The target is a pentatricopeptide repeat-containing protein from Gossypium.

Target sequence: MTMAFTPEMAINMWNHMVENHVSTLDESANELLIGLCNLGRLVEVKRFVETMLDKRISIYDSTMEKLKNPFYKKGRSFRDKYDSLSREWKAMKMS

Starting antibody Fv, with heavy (HC) and light (LC) chains each numbered sequentially: VH: EVQLVESGGGLVKPGGSLKLSCTASGFTFSSYNMSWVRQTPEKRLEWVAFINKYGDKAYYPDTVKGRFTISRDNAENTLYLQMSSLKSEDTAIYYCAREYDSTFEYWGLGTTLTVSS VL: DIQMTQSPSSLSASLGGRVTITCKASQDTQGALAWYQHKPGKGPRLLIHYASTLQPGIPSRFSGSGSGRDYSFSISNLEPEDVATYYCLQVFSDPSFGAGTKLELK

Predicted complex (target, then binder):
């Protein structure tokens, strides 16, 4: 995952690995998000969350919670981005 | 065509107050986060205020926090900047900016504030 | 906060030539860097988004590259309309601009 170095490459690898298991697809995506977040690669986290929401891949409550503090620490841009993504994520859960 | 037109600039004494307006057209105003960015006489650009598209969260750098208030009226397609306790270092051209992905995508022509004793 | 050191502060070049402007960040900005053109009496114009992505309608003679803390912006085949001041902007943290580079033609 980290050796691939772009969200598009990581998504392609993930698609190849999980084509037969929907829950495996969700688990792999959430693990990638947490891994990127732990590496401090917040621009890639932001882009990958956007991709997951666009493709309607489930983001776990625990994953969204783990993203909050790293995003809020980086300043205005990431605080607003977290709030916006969180609103979109909640809207998708209720539909 | 995206248009942003700032107004309300002028000459103000230190300690004074002034409210800037920015009228938006050519796009769905309520779909975009907005910012104010200023250019100092030394030609430096500085971000001074942000408001989200809903109008319910705003952020400021420490240099203006507590003195400036950004607001928006989505029904009137208008962005505001209320400035108080003005200082000489607030002298600048003030730009209204539409944001995309945290970047200032479109800017107005600016309105000039001069704070002078 | 992230400080941007932009160089040079000014430069002069010939029509048809090529110039390069650099910005160095005090911290890794992870590619969250933009380039702007600013002419007197107008608002700044976004040229490049996220280090290297050219905005729609911007000529391909404008380019950007870089990662981490080090970013470059180039204009090839200079035209008279390129006379302007150029700024970098990081948006990884609270936004901050470089000091600008004034471009003039010889």
């Amino acid at each position: 995952m980290t050796m691939a170095f772009t969200p598009e490459m990581a998504i392609n690898m993930w698609n190849h690995m999980v084509e037969n298991h929907v829950s495996t697809l969700d688990e792999s995506a959430n693990e990638l998000l947490i891994g990127l977040c732990n590496l401090g690669r917040l621009v890639e986290v932001k882009r990958f969350v956007e991709t997951m929401l666009d493709k309607r891949i489930s983001i776990y409550d625990s994953t969204m919670e783990k993203l909050k503090n790293p995003f809020y620490k980086k300043g205005r841009s990431f605080r607003d981005k977290y709030d916006s993504l969180s609103r979109e994520w909640k809207a998708m859960k209720m539909s | 065509e995206v248009q942003l037109v700032e107004s309300g600039g002028g000459l103000v004494k230190p300690g004074g107050s002034l409210k800037l307006s920015c009228t938006a057209s050519g796009f769905t105003f309520s779909s975009y986060n907005m910012s104010w960015v200023r250019q100092t006489p030394e030609k430096r650009l500085e971000w001074v205020a942000f408001i989200n598209k809903y109008g319910d969260k705003a952020y400021y750098p420490d240099t203006v926090k507590g003195r400036f208030t950004i607001s928006r009226d989505n029904a009137e397609n208008t962005l505001y900047l209320q400035m108080s306790s003005l200082k000489s270092e607030d002298t600048a051209i003030y730009y209204c900016a539409r944001e995309y992905d945290s970047t200032f995508e479109y800017w107005g022509l600016g309105t000039t504030l001069t704070v002078s004793s | 906060d992230i400080q941007m050191t932009q160089s040079p502060s000014s430069l002069s070049a010939s029509l048809g030539g090529r110039v390069t402007i650099t910005c160095k960040a005090s911290q890794d900005t992870q590619g969250a860097l933009a380039w702007y053109q600013h002419k007197p009496g107008k608002g700044p114009r976004l040229l490049i988004h996220y280090a290297s992505t050219l905005q729609p309608g911007i000529p391909s003679r404008f380019s950007g590259s870089g990662s981490g803390r080090d970013y470059s912006f180039s204009i090839s085949n200079l035209e008279p309309e390129d006379v302007a001041t150029y700024y970098c902007l990081q948006v990884f943290s609270d936004p901050s601009f470089g000091a600008g580079t004034k471009l003039e033609l010889k």

All structures and binding outcomes here come from computational prediction, not from measurement.

Q: Would the LC P95→N mutant be predicted to bind the target less well than the starting design?

A: No, it is predicted to bind better. In CDR-L3, proline only rests against target R76, whereas asparagine's amide hydrogen-bonds to it. Nearby, LC S93 gains a backbone-to-backbone hydrogen bond with target S77. These polar links probably explain the gain. This mutant becomes the template, the best design so far, on which new swaps are made.

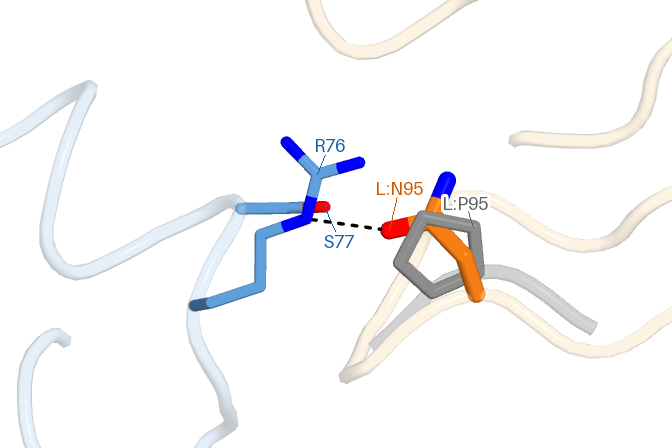
LC P95→N beside target R76 and S77, with the old side chain gray, the new one orange and target residues blue. In every panel, a dashed line is a polar contact in that particular model; a bond that most other predictions lack is treated as absent in the text.

Q: Does modelled binding survive HC S102→R and LC N95→F intact?

A: No, it weakens greatly, and no reliable bound arrangement emerges. In the template, HC S102 in CDR-H3 grazes target R76 and S77. Arginine would bring bulk and positive charge toward target R76, while phenylalanine cannot keep LC N95's hydrogen bond to it. Either could be responsible, and neither is kept.

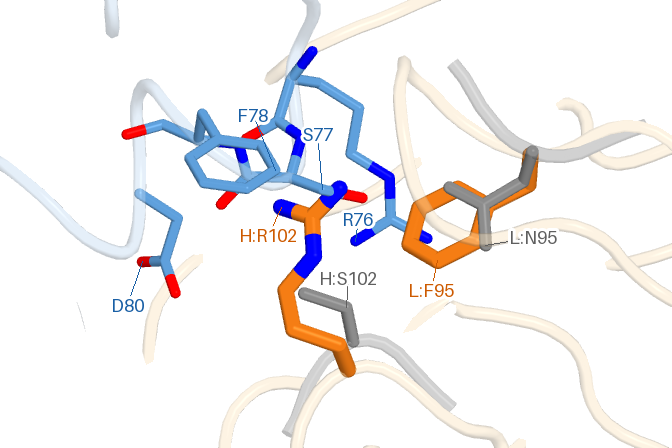
HC S102→R and LC N95→F, laid onto the template's pose, with target R76, S77, F78 and D80.

Q: Do HC F104→K and LC F92→V raise predicted binding?

A: They don't; they lower it sharply, leaving the complex uncertain. Valine may be too short to reach target V43, K74 and F78 as the CDR-L3 phenylalanine does. Lysine also puts a positive charge at a CDR-H3 position that skims target R76. The template stays.

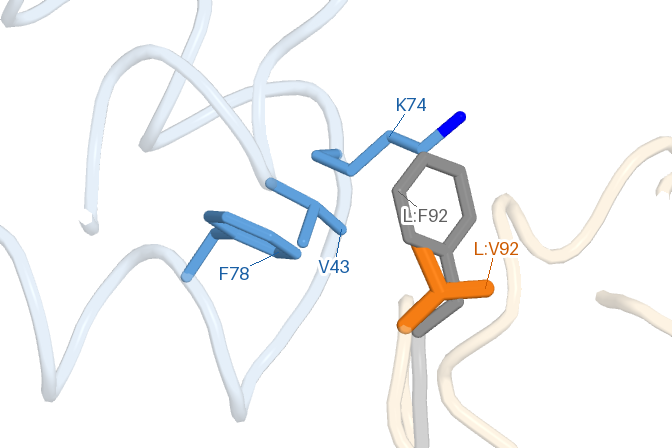
LC F92→V with target V43, K74 and F78.

Q: Would you expect HC Y54→Q and LC F92→L to loosen this binder's hold?

A: No, the computed hold is about unchanged. In CDR-H2, glutamine replaces tyrosine's packing against target R87 with a hydrogen bond. Leucine keeps target K74 and F78 but loses V43. Elsewhere, HC S102 gains a hydrogen bond to target K81, and LC Y50 loses its bond to target K46. Gains and losses seem to cancel, and the template is retained.

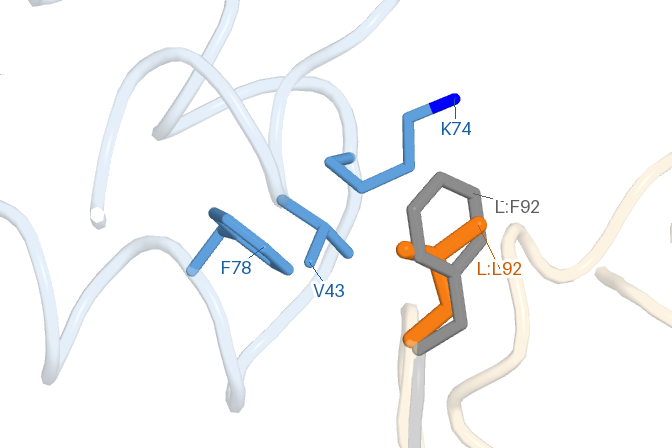
LC F92→L with target V43, K74 and F78.

Q: Can LC F92→Y with LC N95→P be regarded as beneficial for engaging the target?

A: No, the pair is predicted to be highly detrimental. Restoring proline gives up the hydrogen bond to target R76, and the backbone link between LC S93 and target S77 goes too. Tyrosine touches target K74 and F78 but not V43, and LC Y50 loses its bond to target K46. Undoing the earlier gain probably accounts for part of the drop.

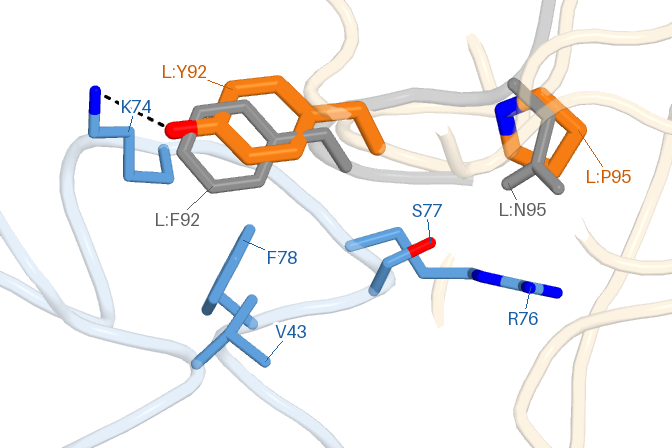
LC F92→Y and LC N95→P with target V43, K74, R76, S77 and F78.

Q: After HC S35→L and LC F92→Y, is the binder predicted to attach better than before?

A: No, it is predicted to attach far less well. Tyrosine preserves the ring's packing and hydrogen-bonds to target K74, whose backbone also gains a bond from LC S93. Leucine in CDR-H1, like serine, only brushes target R76. However, HC E99 loses its salt bridge to target R76, HC Y59 comes off target R79, and LC Q30 stops packing against target V43. The broken bridge may outweigh the new bonds, though neither swap can be singled out.

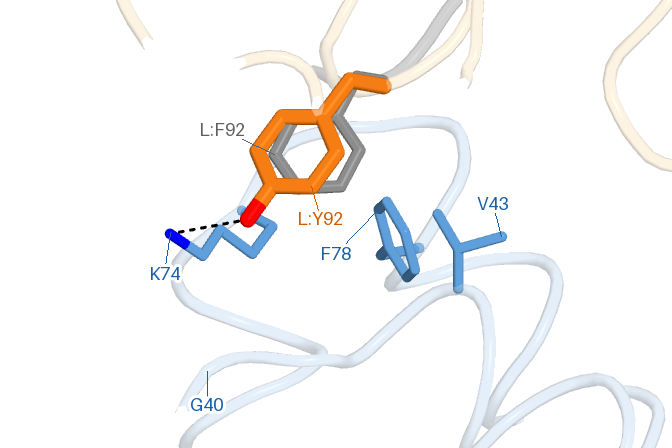
LC F92→Y with target G40, V43, K74 and F78.

Q: Would a mutant with HC Y59→E and LC F92→M be expected to bind less well than the template?

A: No, it is expected to bind better. Glutamate in CDR-H2 still lies against target R76 and turns packing with target R79 into a salt bridge, a plausible fit for this basic patch. Flexible methionine keeps target K74 and F78, though not V43. HC S102 now packs against target S77 and bonds to K81, and LC S93 gains a backbone link to target R76, while LC Y50 loses its bond to target K46. The swaps share the credit, and both enter the template.

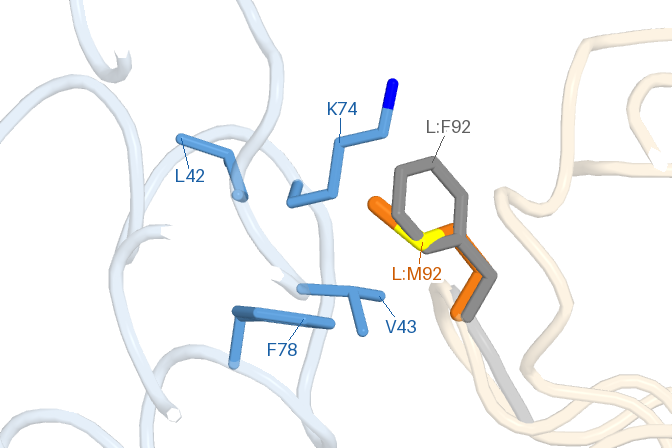
LC F92→M with target L42, V43, K74 and F78.

Q: Does predicted binding come through HC F50→M and HC E99→D intact?

A: No, it weakens severely, and the binder cannot be placed with confidence. HC F50 in CDR-H2 lies against target R76 and D80, while HC E99 in CDR-H3 forms a salt bridge with R76. Methionine lacks the flat ring, and aspartate keeps the charge with less reach, so both may compromise the fit around that arginine.

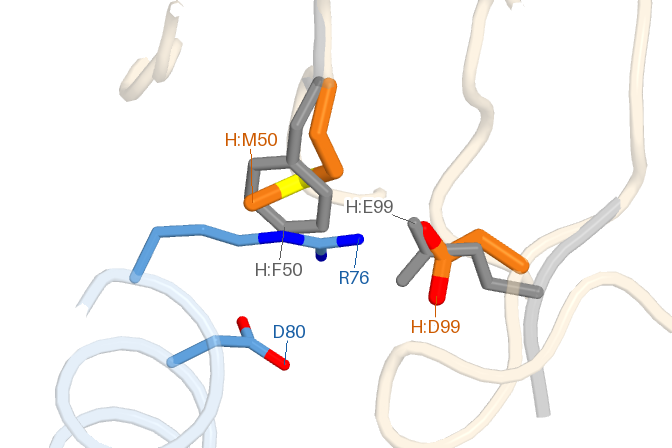
HC F50→M and HC E99→D, laid onto the template's pose, with target R76 and D80.

Q: Can you say whether HC N52→R and HC E99→W raise computed binding?

A: They don't; they lower it greatly, with no dependable complex to inspect. Tryptophan removes the acid that pairs with target R76. HC N52 in CDR-H2 sits at the fringe of target D80 and R87, where a long arginine could meet crowding or repulsion. Both swaps are dropped.

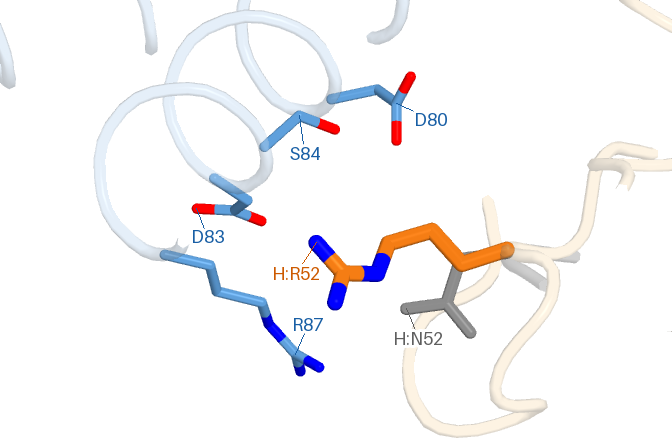
HC N52→R, laid onto the template's pose, with target D80, D83, S84 and R87.

Q: Would you expect HC F50→I and HC Y54→F to loosen the binder's grip?

A: Yes, the modelled grip loosens drastically, and the binder's position becomes uncertain. Branched isoleucine probably cannot reproduce the ring's flat contact with target R76 and D80. Phenylalanine removes a hydroxyl from the residue beside target R87, but its share of the damage is unknown.

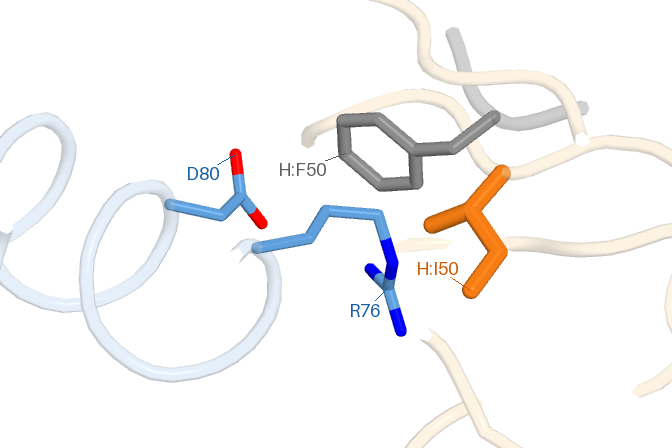
HC F50→I with target R76 and D80.

Q: Can HC F50→W be regarded as beneficial for predicted engagement?

A: No, it is detrimental in the prediction. Tryptophan still meets target R76 and D80, but HC S102 slips off target S77 and LC S93 loses its backbone link to target R76. The larger ring may nudge neighbouring loops out of place. Phenylalanine stays.

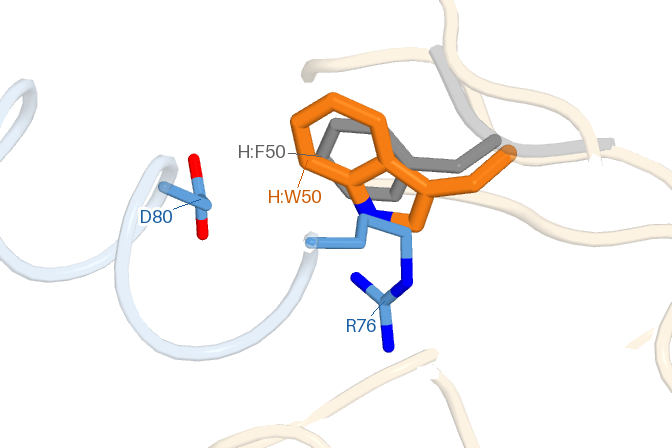
HC F50→W with target R76 and D80.

Q: Could you say whether, after HC Y54→I, the binder is expected to attach better?

A: No, it is expected to attach much less well, and no trustworthy pose results. Tyrosine packs against target R87, and glutamine, tolerated earlier alongside another swap, hydrogen-bonds to it. Isoleucine offers neither an aromatic face nor a polar tip, which may be why it suits this arginine poorly.

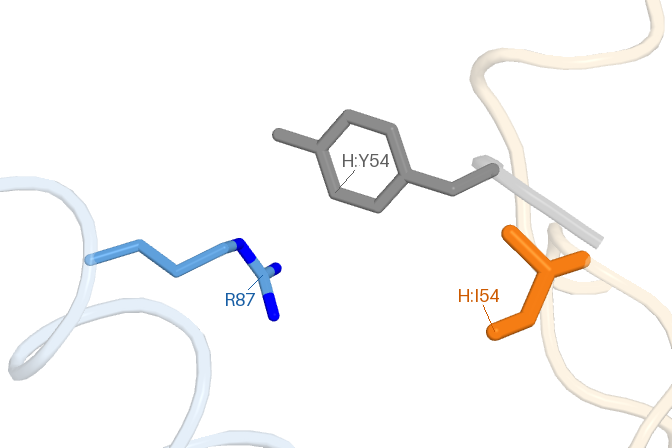
HC Y54→I with target R87.

Q: Would the mutant carrying HC S102→G and LC S93→D be predicted to bind less well than the template?

A: Yes, less well. Glycine gives up serine's packing against target S77 and its hydrogen bond to K81. Aspartate keeps a hydrogen bond from its backbone to target S77, but the backbone-to-backbone links with R76 and S77 disappear. LC Y50 regains target K46, LC M92 reaches target V43 and LC D94 forms a salt bridge with target R79, apparently without making up the loss.

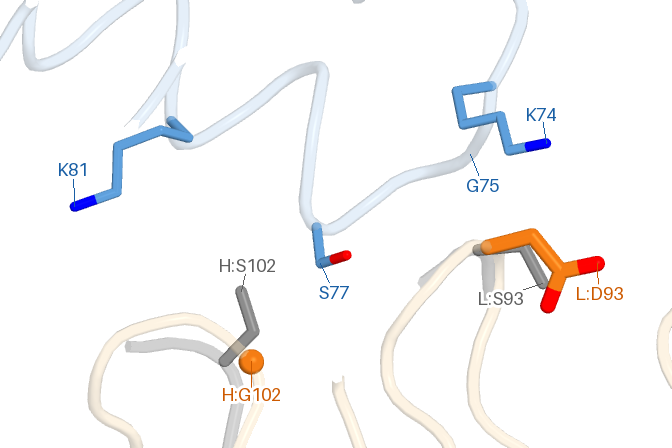
LC S93→D and HC S102→G with target K74, G75, S77 and K81.

Q: Does computed binding survive LC V91→F and LC S93→T intact?

A: Yes, and it improves. In CDR-L3, phenylalanine keeps the same backbone hydrogen bond to target S77 as valine, so its contacts reveal no advantage. Threonine, with its extra methyl group, packs against target K74 and keeps the backbone link to S77, though not to R76. LC M92 now reaches target V43, and LC D94 settles against target R76. Snugger packing along the loop is a likely reason, and both swaps join the template.

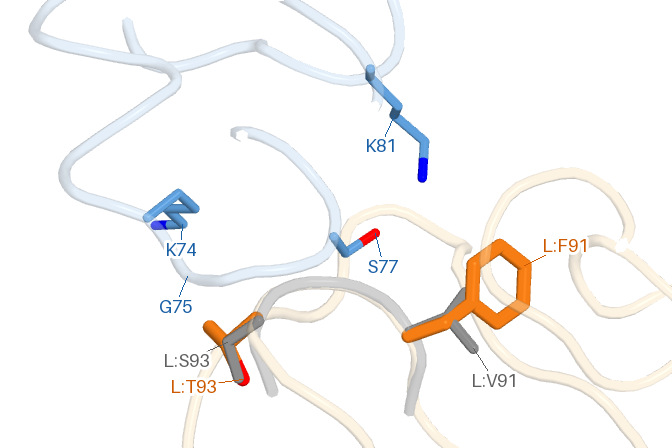
LC S93→T and LC V91→F with target K74, G75, S77 and K81.

Q: Does HC S35→G raise predicted binding?

A: It doesn't; it lowers it steeply, leaving no convincing complex. This serine has only marginal contact with target R76, so contacts don't explain the result. Since the leucine-bearing mutant also fares badly, a small polar side chain may help shape the site around that arginine.

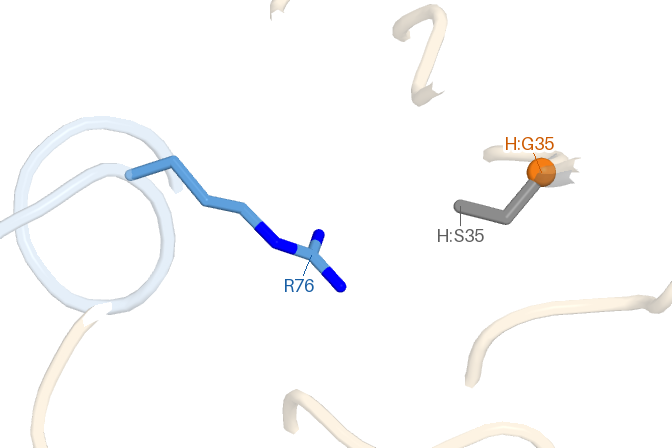
HC S35→G, laid onto the template's pose, with target R76.

Q: Would you expect HC F50→T to loosen the hold on the target?

A: Yes, the predicted hold loosens greatly, and the docking becomes unreliable. Small, polar threonine probably leaves a gap beside target R76 and D80. Given that tryptophan also loses ground, the position appears to call for a ring of phenylalanine's size.

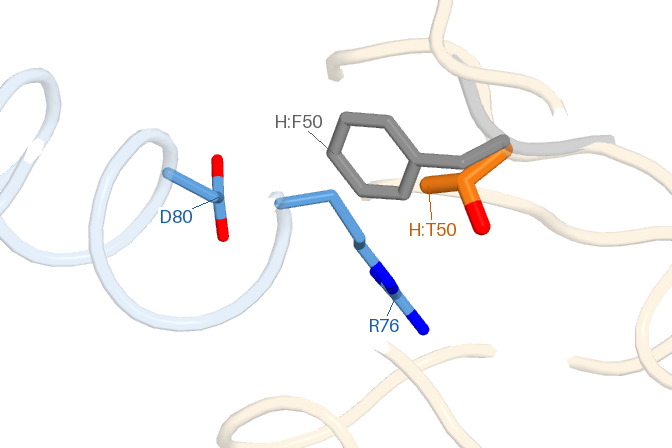
HC F50→T, laid onto the template's pose, with target R76 and D80.

Q: Can HC E99→I be counted as beneficial for engagement of the target?

A: No, it is computed to be very detrimental, with no well-defined bound position. Isoleucine would relieve glutamate's unfavorable closeness to the acidic target D80, but it also removes the salt bridge with target R76. The attraction seems to matter much more than the repulsion.

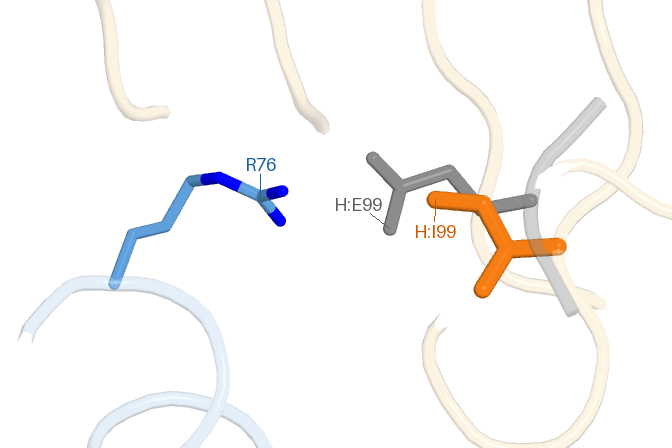
HC E99→I with target R76.

Q: After LC D94→A, does the modelled binder attach better than before?

A: No, it is predicted to attach far less well. This CDR-L3 aspartate packs against target R76 and hydrogen-bonds to its backbone, whereas alanine hardly reaches R76 or S77. HC D101 also loses a salt bridge with target K81, and HC S102 its packing against target S77, although HC E99 is no longer close to target D80. The aspartate may help position the target against both chains.

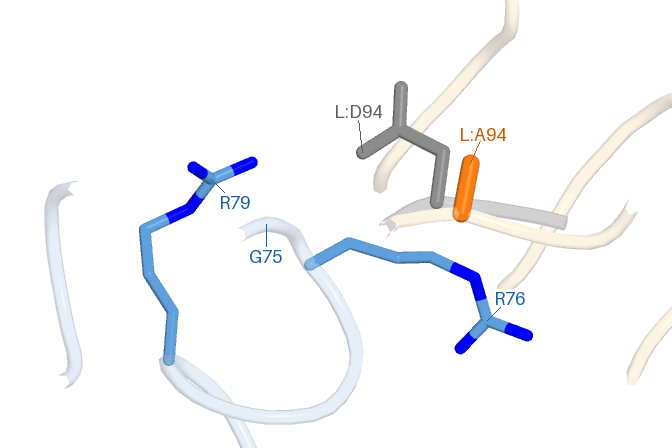
LC D94→A with target G75, R76 and R79.

The best design overall carries HC Y59→E with LC V91→F, F92→M, S93→T and N95→asparagine in place of the starting proline, that is, LC P95→N. It is predicted to bind far better than the start, with a confidently modelled interface.

Final sequence: VH: EVQLVESGGGLVKPGGSLKLSCTASGFTFSSYNMSWVRQTPEKRLEWVAFINKYGDKAEYPDTVKGRFTISRDNAENTLYLQMSSLKSEDTAIYYCAREYDSTFEYWGLGTTLTVSS VL: DIQMTQSPSSLSASLGGRVTITCKASQDTQGALAWYQHKPGKGPRLLIHYASTLQPGIPSRFSGSGSGRDYSFSISNLEPEDVATYYCLQFMTDNSFGAGTKLELK

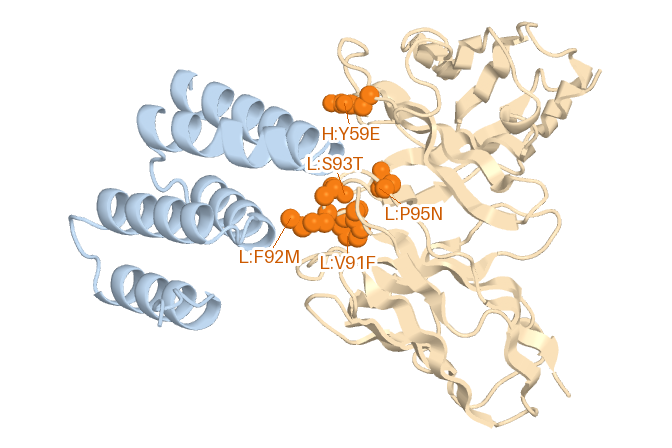
The whole final complex, with the target pale blue, the binder pale orange and side chains that differ from the start as orange spheres.

The predictions favor a binder that closely surrounds target R76: a full-length acid at HC E99, aromatic packing from HC W47 and F50, and hydrogen-bonding side chains at LC D94 and N95. They also favor acids facing the other basic residues, with HC E59 at target R79, HC D56 at target R87 and HC D101 at target K46 and K81.

Around this core, they prefer serine at HC 35 and 102, and tyrosine or possibly glutamine at HC 54. Nonpolar LC M92 covers target V43, K74 and F78, flanked by LC F91 and T93, whose backbones hold target S77. These last swaps, like HC E59, are supported only in combination.

They argue against resizing the HC F50 ring, removing the acids at HC 99 or LC 94, and placing isoleucine at HC 54 or glycine at HC 35. Paired swaps also cast doubt on tyrosine at LC 92 and on added positive charge near target R76.